# Substitutions in a minibinder against a STAS domain-containing protein

The target is a STAS domain-containing protein from Planctomycetota.

Target sequence: MLAIAPGWELEVDRGPGWLLAKLKSGDVNASDTPPLADELWSMLERHFVYRVVLDLDEIELLHSYLLGQLVLLDKRVREHGGMMRLCGLSSFNQRVLRLHGLDVRFPTYGDLEEAVMGFSRKPR

Starting binder sequence: MDEELEKLKRMLKSEKRQVRALIEYFEENADNFTSDDEELVNELKRHSIRFINLLRRRIAELERRERRRR

Backbone model:
Amino acid sequence: MLAIAPGWELEVDRGPGWLLAKLKSGDVNASDTPPLADELWSMLERHFVYRVVLDLDEIELLHSYLLGQLVLLDKRVREHGGMMRLCGLSSFNQRVLRLHGLDVRFPTYGDLEEAVMGFSRKPR
Amino acid sequence: MDEELEKLKRMLKSEKRQVRALIEYFEENADNFTSDDEELVNELKRHSIRFINLLRRRIAELERRERRRR
Repeated sequence: MLAIAPGWELEVDRGPGWLLAKLKSGDVNASDTPPLADELWSMLERHFVYRVVLDLDEIELLHSYLLGQLVLLDKRVREHGGMMRLCGLSSFNQRVLRLHGLDVRFPTYGDLEEAVMGFSRKPR
Repeated sequence: MDEELEKLKRMLKSEKRQVRALIEYFEENADNFTSDDEELVNELKRHSIRFINLLRRRIAELERRERRRR
């Protein structure tokens, strides 16, 4: 677990070939989102892993700064042959993602296990 | 205690601040962005403004419904 800014923590774990990160916002004073792209990129490089699952189930709002950080990280990871997957999004935040036109850019899954497997139970 | 209305107002306040932070971040790091990045940023800014307007409309609707039920 890593404190990355006042009111923000990153809970990090390793899976087979994945970095598993849960973004925790523990206080009402989570007004200043940290430079998440740089923080996560540094961890990916240190572990020589360029596949990341980001669990966002504690995030009340995918606000625009946070979305910008996700775009930057996704770009950096893909440039190195990796990928980023999201999980734990509320139905409200999934709508926010769609409203910003990012729903096709980021693979999203119901939970961490589905994201790691790359498997989603959908009708089709 | 109007929980839904207070939550929407808190979200609106947060989003307005974070859009400003987003703009400042890209301006401070402009040398690191390609023209493809610039287009992506412009789309993100445009959608963020639409989201703010959506939140404002939702808040106004709930406030109007509250007055009408009186």

All structures and binding effects here are computed rather than measured, and may be mistaken.

## Round 1: E15Q, F33Y, D37S, L44E

With E15Q, F33Y, D37S and L44E, predicted affinity decreases sharply from that of the parent sequence, the best design so far. In the parent, binder E15 hydrogen-bonds to target S64, F33 touches target L72, D37 forms a salt bridge with target K75, and L44 meets target L67 and H100. The variant cannot be placed reliably. Losing the salt bridge and burying a carboxylate are both plausible causes.

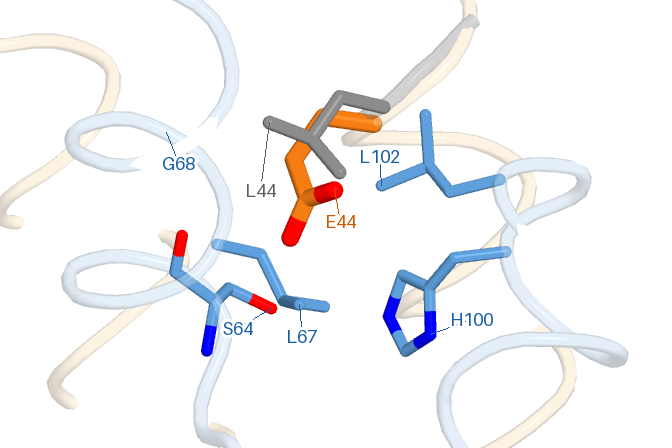
L44E near target S64, L67 and H100, with the variant overlaid on the earlier pose (old side chain gray, new orange, target blue). Only one of the repeated predictions is pictured each time, with dashes for its possible hydrogen bonds; the description keeps to bonds found in a majority of the models.

## Round 2: Y25W, H47V, S48T

The variant carrying Y25W, H47V and S48T is predicted to bind worse. Tryptophan keeps the tyrosine's contacts with target Y65 and L72. Valine still touches target H100 but cannot make the histidine's hydrogen bond to the target L99 backbone. T48 hydrogen-bonds to target H100 instead of S64, and binder F51 loses target L61. No single cause stands out, and the parent stays.

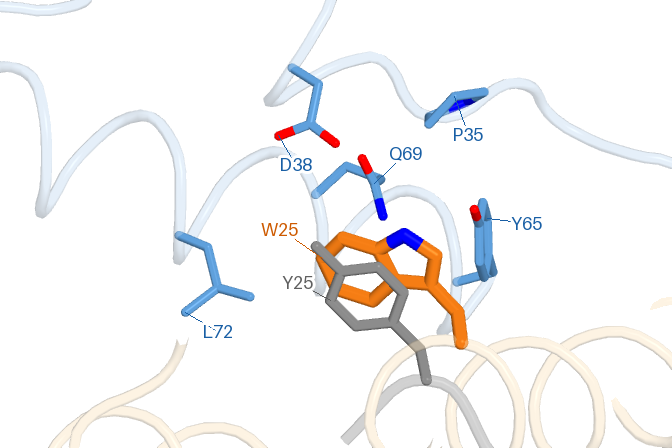
Y25W beside target Y65, Q69 and L72.

## Round 3: Y25I, F51H, N53E

Predicted affinity is far lower after Y25I, F51H and N53E, and no dependable pose emerges. In the parent's second helix, F51 fills a largely hydrophobic patch formed by target L61, F92, V96, L99 and H100, which a polar histidine probably suits poorly. Y25I also removes the ring beside target Y65 and L72, whereas binder N53 had no lasting contact to lose.

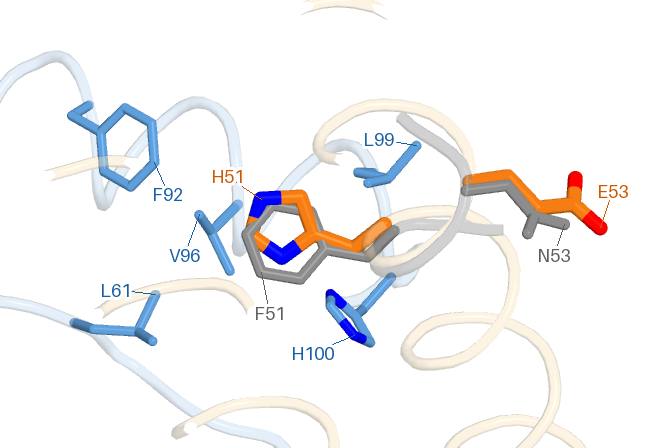
F51H and N53E overlaid on the earlier pose, with target L61, F92, V96, L99 and H100.

## Round 4: E15D, L22V, L44Y, S48T

Together, E15D, L22V, L44Y and S48T are predicted to make binding much worse. The variant's placement is uncertain, so explanations rest on the parent, where binder E15, L22 and S48 all contact target S64. Aspartate and valine may fall short of it, while tyrosine may crowd the space beside target L67 and H100.

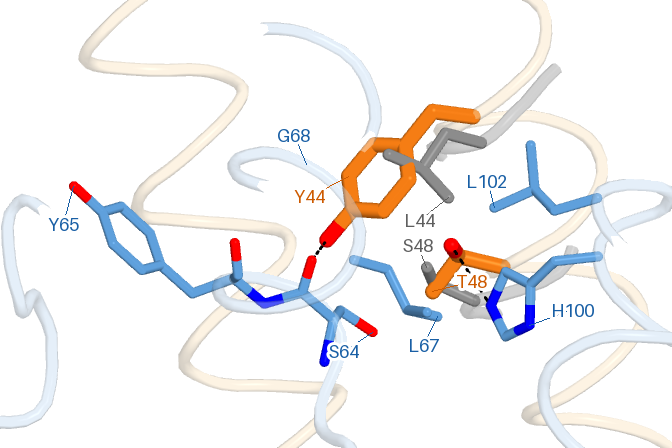
L44Y and S48T among target S64, L67, G68 and H100.

## Round 5: L22V, L40M, H47D

Combining L22V, L40M and H47D decreases predicted affinity steeply, again without a trustworthy pose. The parent's L22 lies against target S64 and Y65, and its L40 against target V71. Aspartate at binder position 47 could be repelled by the target L99 carbonyl oxygen. L22V recurs from round 4, but is never tested alone.

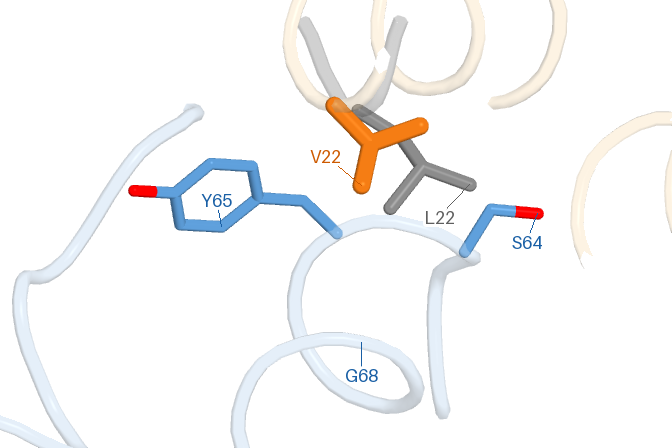
L22V next to target S64, Y65 and G68.

## Round 6: R17K, Q18R, F26Y, D37E

With R17K, Q18R, F26Y and D37E, the design is predicted to bind far worse. Binder K17 and R18 both form salt bridges with target D32, E37 pairs with target K75 and R105, and Y26 makes no persistent contact. However, the binder shifts: its M11 leaves target L61 and F92, and its E15 loses the bond to the target S64 backbone. The added charge pairs apparently cannot offset the displacement.

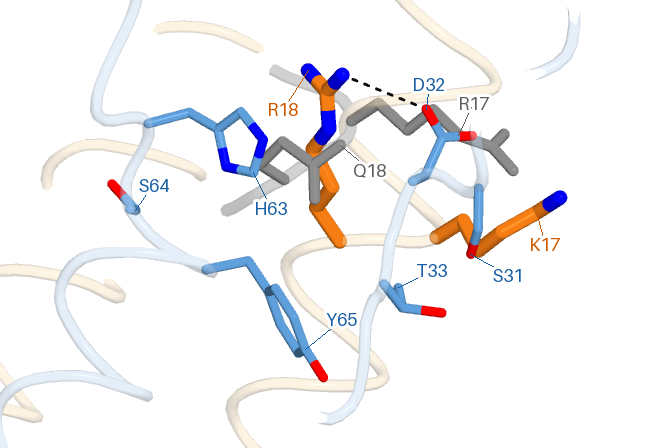
Q18R and R17K near target D32, T33, H63 and Y65.

## Round 7: H47K

H47K alone increases predicted affinity. Lysine keeps the contact with target H100 but gives up the hydrogen bond to the target L99 backbone, so the contacts do not explain the gain. Its positive charge may suit the carbonyls at the end of that target helix. This variant becomes the parent sequence.

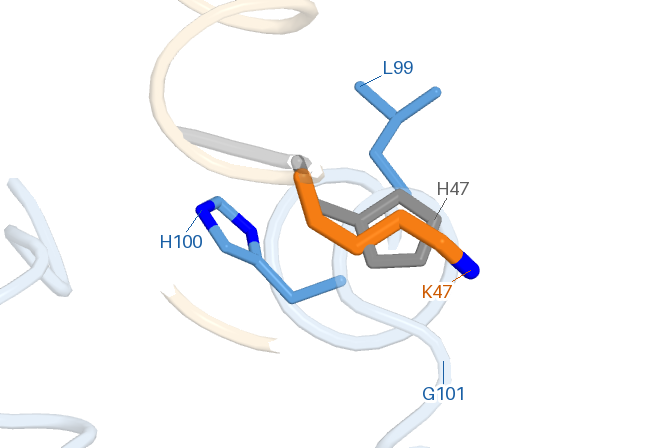
H47K beside target L99, H100 and G101.

## Round 8: D36E

D36E leaves predicted affinity essentially unchanged. The longer side chain reaches target K75, which the aspartate did not steadily touch, but forms no salt bridge. Binder D37 already pairs with that lysine, perhaps leaving little to gain. The substitution is not kept.

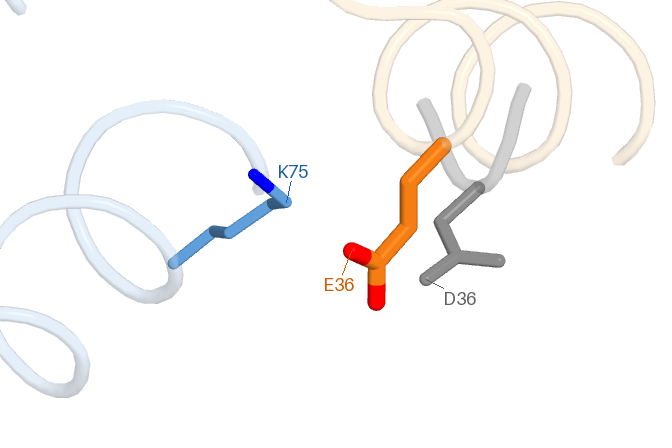
D36E with target K75.

## Round 9: M11N, V19L, S48G, R58D

Predicted affinity is higher with M11N, V19L, S48G and R58D. Binder L19 rests against target S64, which valine only grazed, and binder E15 also fits more closely there. G48 gives up hydrogen bonds to target S64 and H100, while N11 retains target L61 but loses E60 and F92. Binder position 58 stays clear of the target. Removing the side chain at 48 may let the helices settle around target S64, although no substitution is isolated. All four enter the parent sequence.

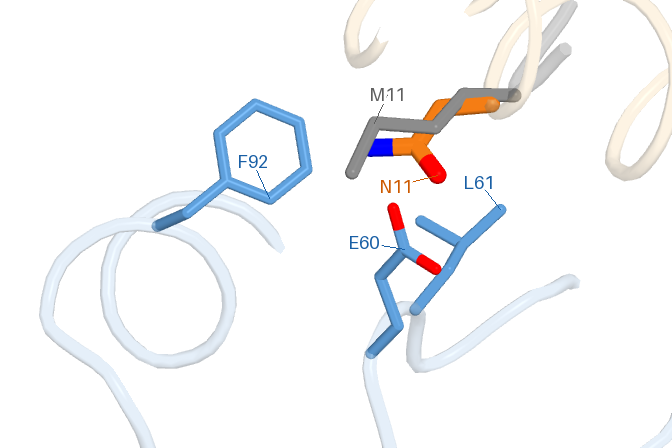
M11N near target E60, L61 and F92.

## Round 10: E15S

On its own, E15S is predicted to bind worse. Glutamate hydrogen-bonds to both the backbone and the side chain of target S64, whereas serine merely brushes target L61. Serine is polar but seemingly too short to reach, and E15 is retained.

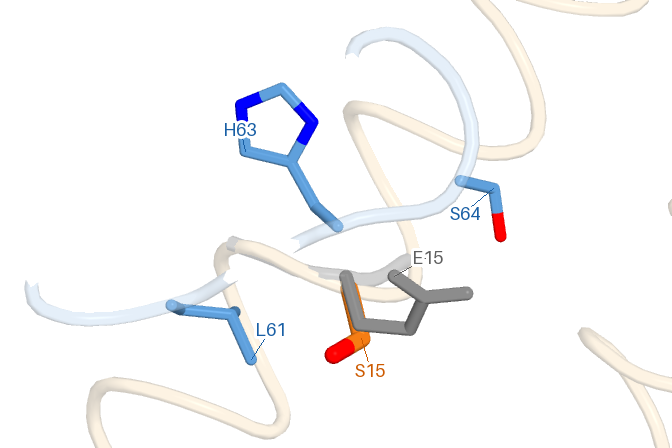
E15S near target L61, H63 and S64.

## Round 11: R10M, L22F, L44S

R10M, L22F and L44S together make little difference to predicted affinity. Methionine forfeits the salt bridge to target E60, and serine loses target L67. Phenylalanine leaves target S64 but spreads across Y65, G68 and L72, while binder Y25 gains a hydrogen bond to target D38. Gains and losses may cancel, and the parent stands.

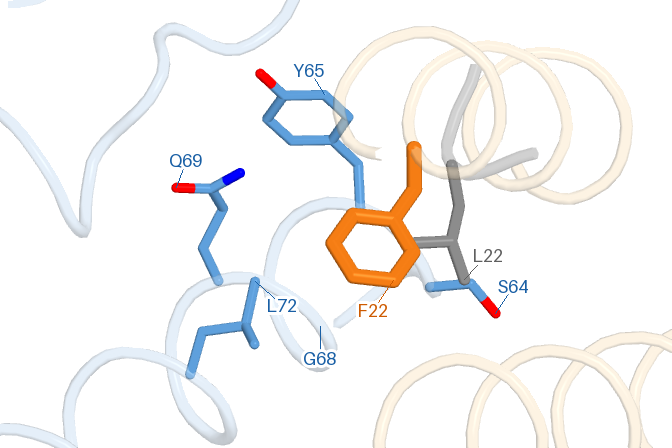
L22F among target S64, Y65, G68 and L72.

## Round 12: K7R

After K7R, predicted affinity stays about level. Both side chains only skim target E60, so exchanging one positive group for another in the binder's first helix adds no real interaction. It is not carried forward.

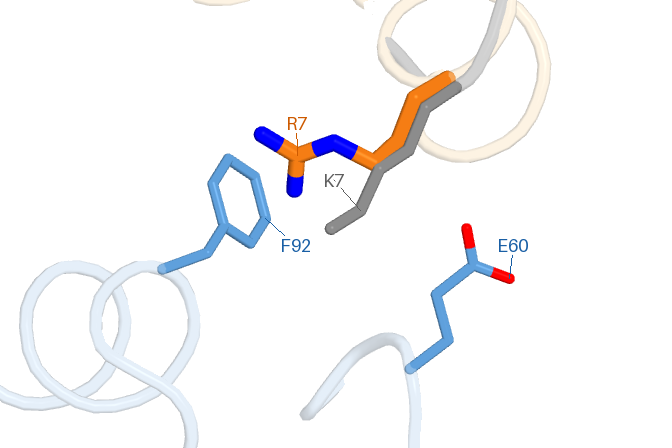
K7R near target E60 and F92.

## Round 13: K7Y, R10Y, E15Q, L40F

A large decrease in predicted affinity follows K7Y, R10Y, E15Q and L40F, and the complex cannot be modelled with confidence. The tyrosines remove positive charges near target E60, though round 11 tolerated losing that salt bridge. Bulky rings there, or at binder position 40 against target V71, may fit poorly. The glutamine's share cannot be judged from this combination.

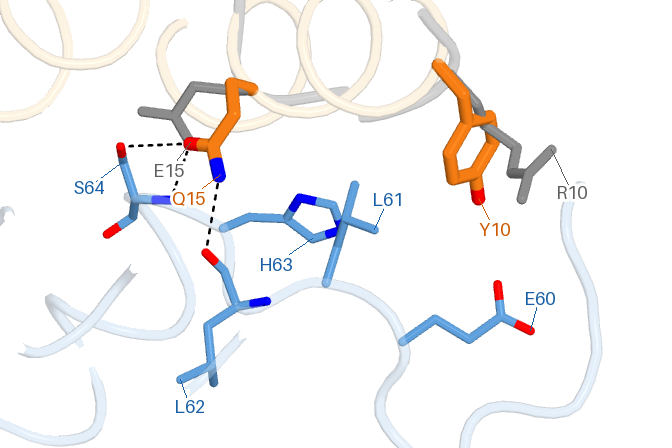
E15Q and R10Y near target E60, L61, H63 and S64.

## Round 14: K7M, V41L, L44V

The design with K7M, V41L and L44V is predicted to bind better. M7 reaches target F92, and L41 meets target G68 and L72, where valine had no steady contact. V44, though smaller than leucine, extends its contacts from target L67 to S64, G68 and V71. Binder Q18 also leaves target Y65 and hydrogen-bonds to D32. A closer hydrophobic fit is a likely explanation, and the three join the parent sequence as a set.

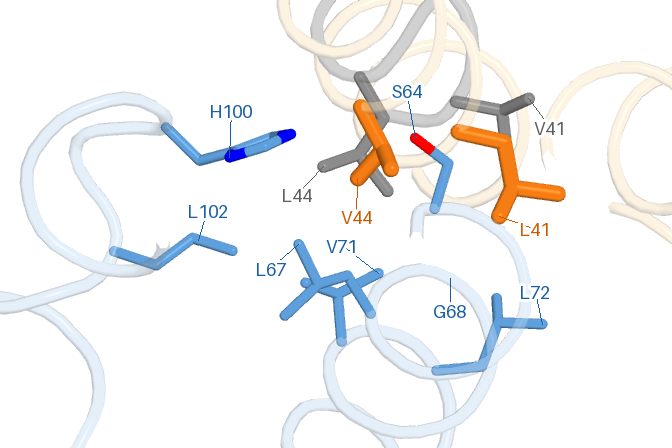
L44V and V41L along target S64, L67, G68, V71 and L72.

## Round 15: E15Q

By itself, E15Q leaves predicted affinity much the same. Glutamine preserves the hydrogen bonds to target S64, although binder R17 loses its salt bridge and Q18 its hydrogen bond to target D32. Compared with E15S, this suggests that reach matters more than charge, and that the accompanying substitutions probably drove the losses in rounds 1 and 13. The parent keeps E15.

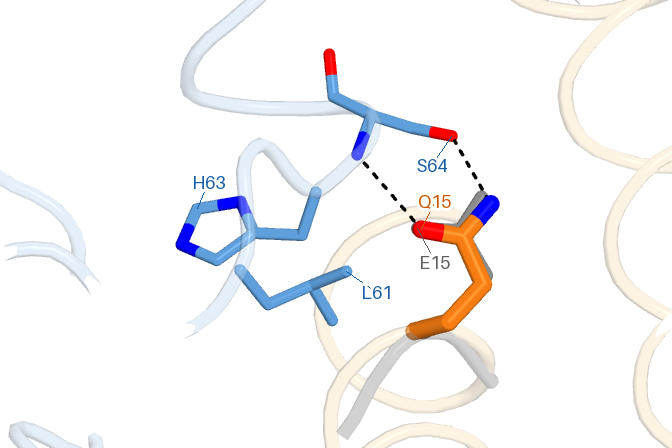
E15Q beside target L61, H63 and S64.

## Round 16: R10I, Q18M, A21V, L22I

Predicted affinity is much lower with R10I, Q18M, A21V and L22I, and no credible pose is found. The substitutions remove the groups that bond to target E60 and D32. They also add β-branched side chains to the binder's first helix, which may destabilize it or crowd target D32 and S64. The parent is retained.

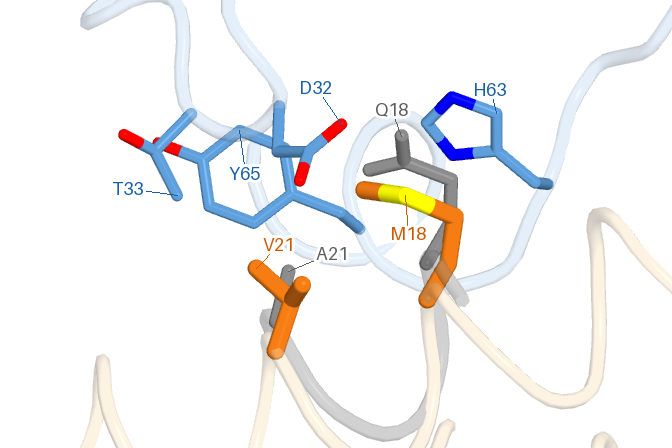
Q18M and A21V near target D32, T33, H63 and Y65.

## The resulting design

The best design comes from round 14 and carries K7M, M11N, V19L, V41L, L44V, H47K, S48G and R58D. It has a confidently modelled interface and is predicted to bind far better than the starting binder.

Final sequence: MDEELEMLKRNLKSEKRQLRALIEYFEENADNFTSDDEELLNEVKRKGIRFINLLRRDIAELERRERRRR

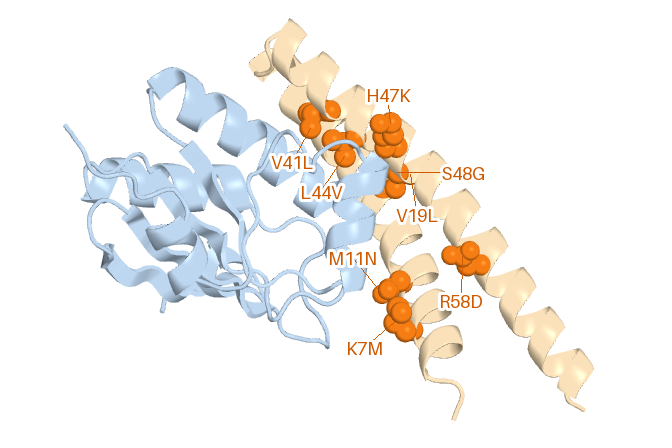
The final complex, with the target pale blue, the binder pale orange and the side chains that differ from the start as orange spheres.

## What the target wants from a binder

The predictions favor close hydrophobic cover of the target helix from S64 to L72, supplied by binder L19, L22, L41 and V44, with aromatic Y25 and F33 at its far end. Binder F51 fills the neighboring patch around target F92, V96 and L99, flanked by M7. Small glycine at binder position 48 belongs to the favored combination.

Among polar positions, the clearest predicted preferences are for a long hydrogen-bonding side chain at 15, glutamate or glutamine, to reach target S64, and for lysine over histidine at 47 beside target H100. At the rim, binder R17 and Q18 engage target D32, D37 pairs with target K75, and R10 pairs, perhaps dispensably, with target E60.

The predictions disfavor serine at 15. Less certainly, since they appear only in combinations, they disfavor β-branching at 22, glutamate or tyrosine at 44, histidine at 51, and extra salt bridges that come with a displaced pose.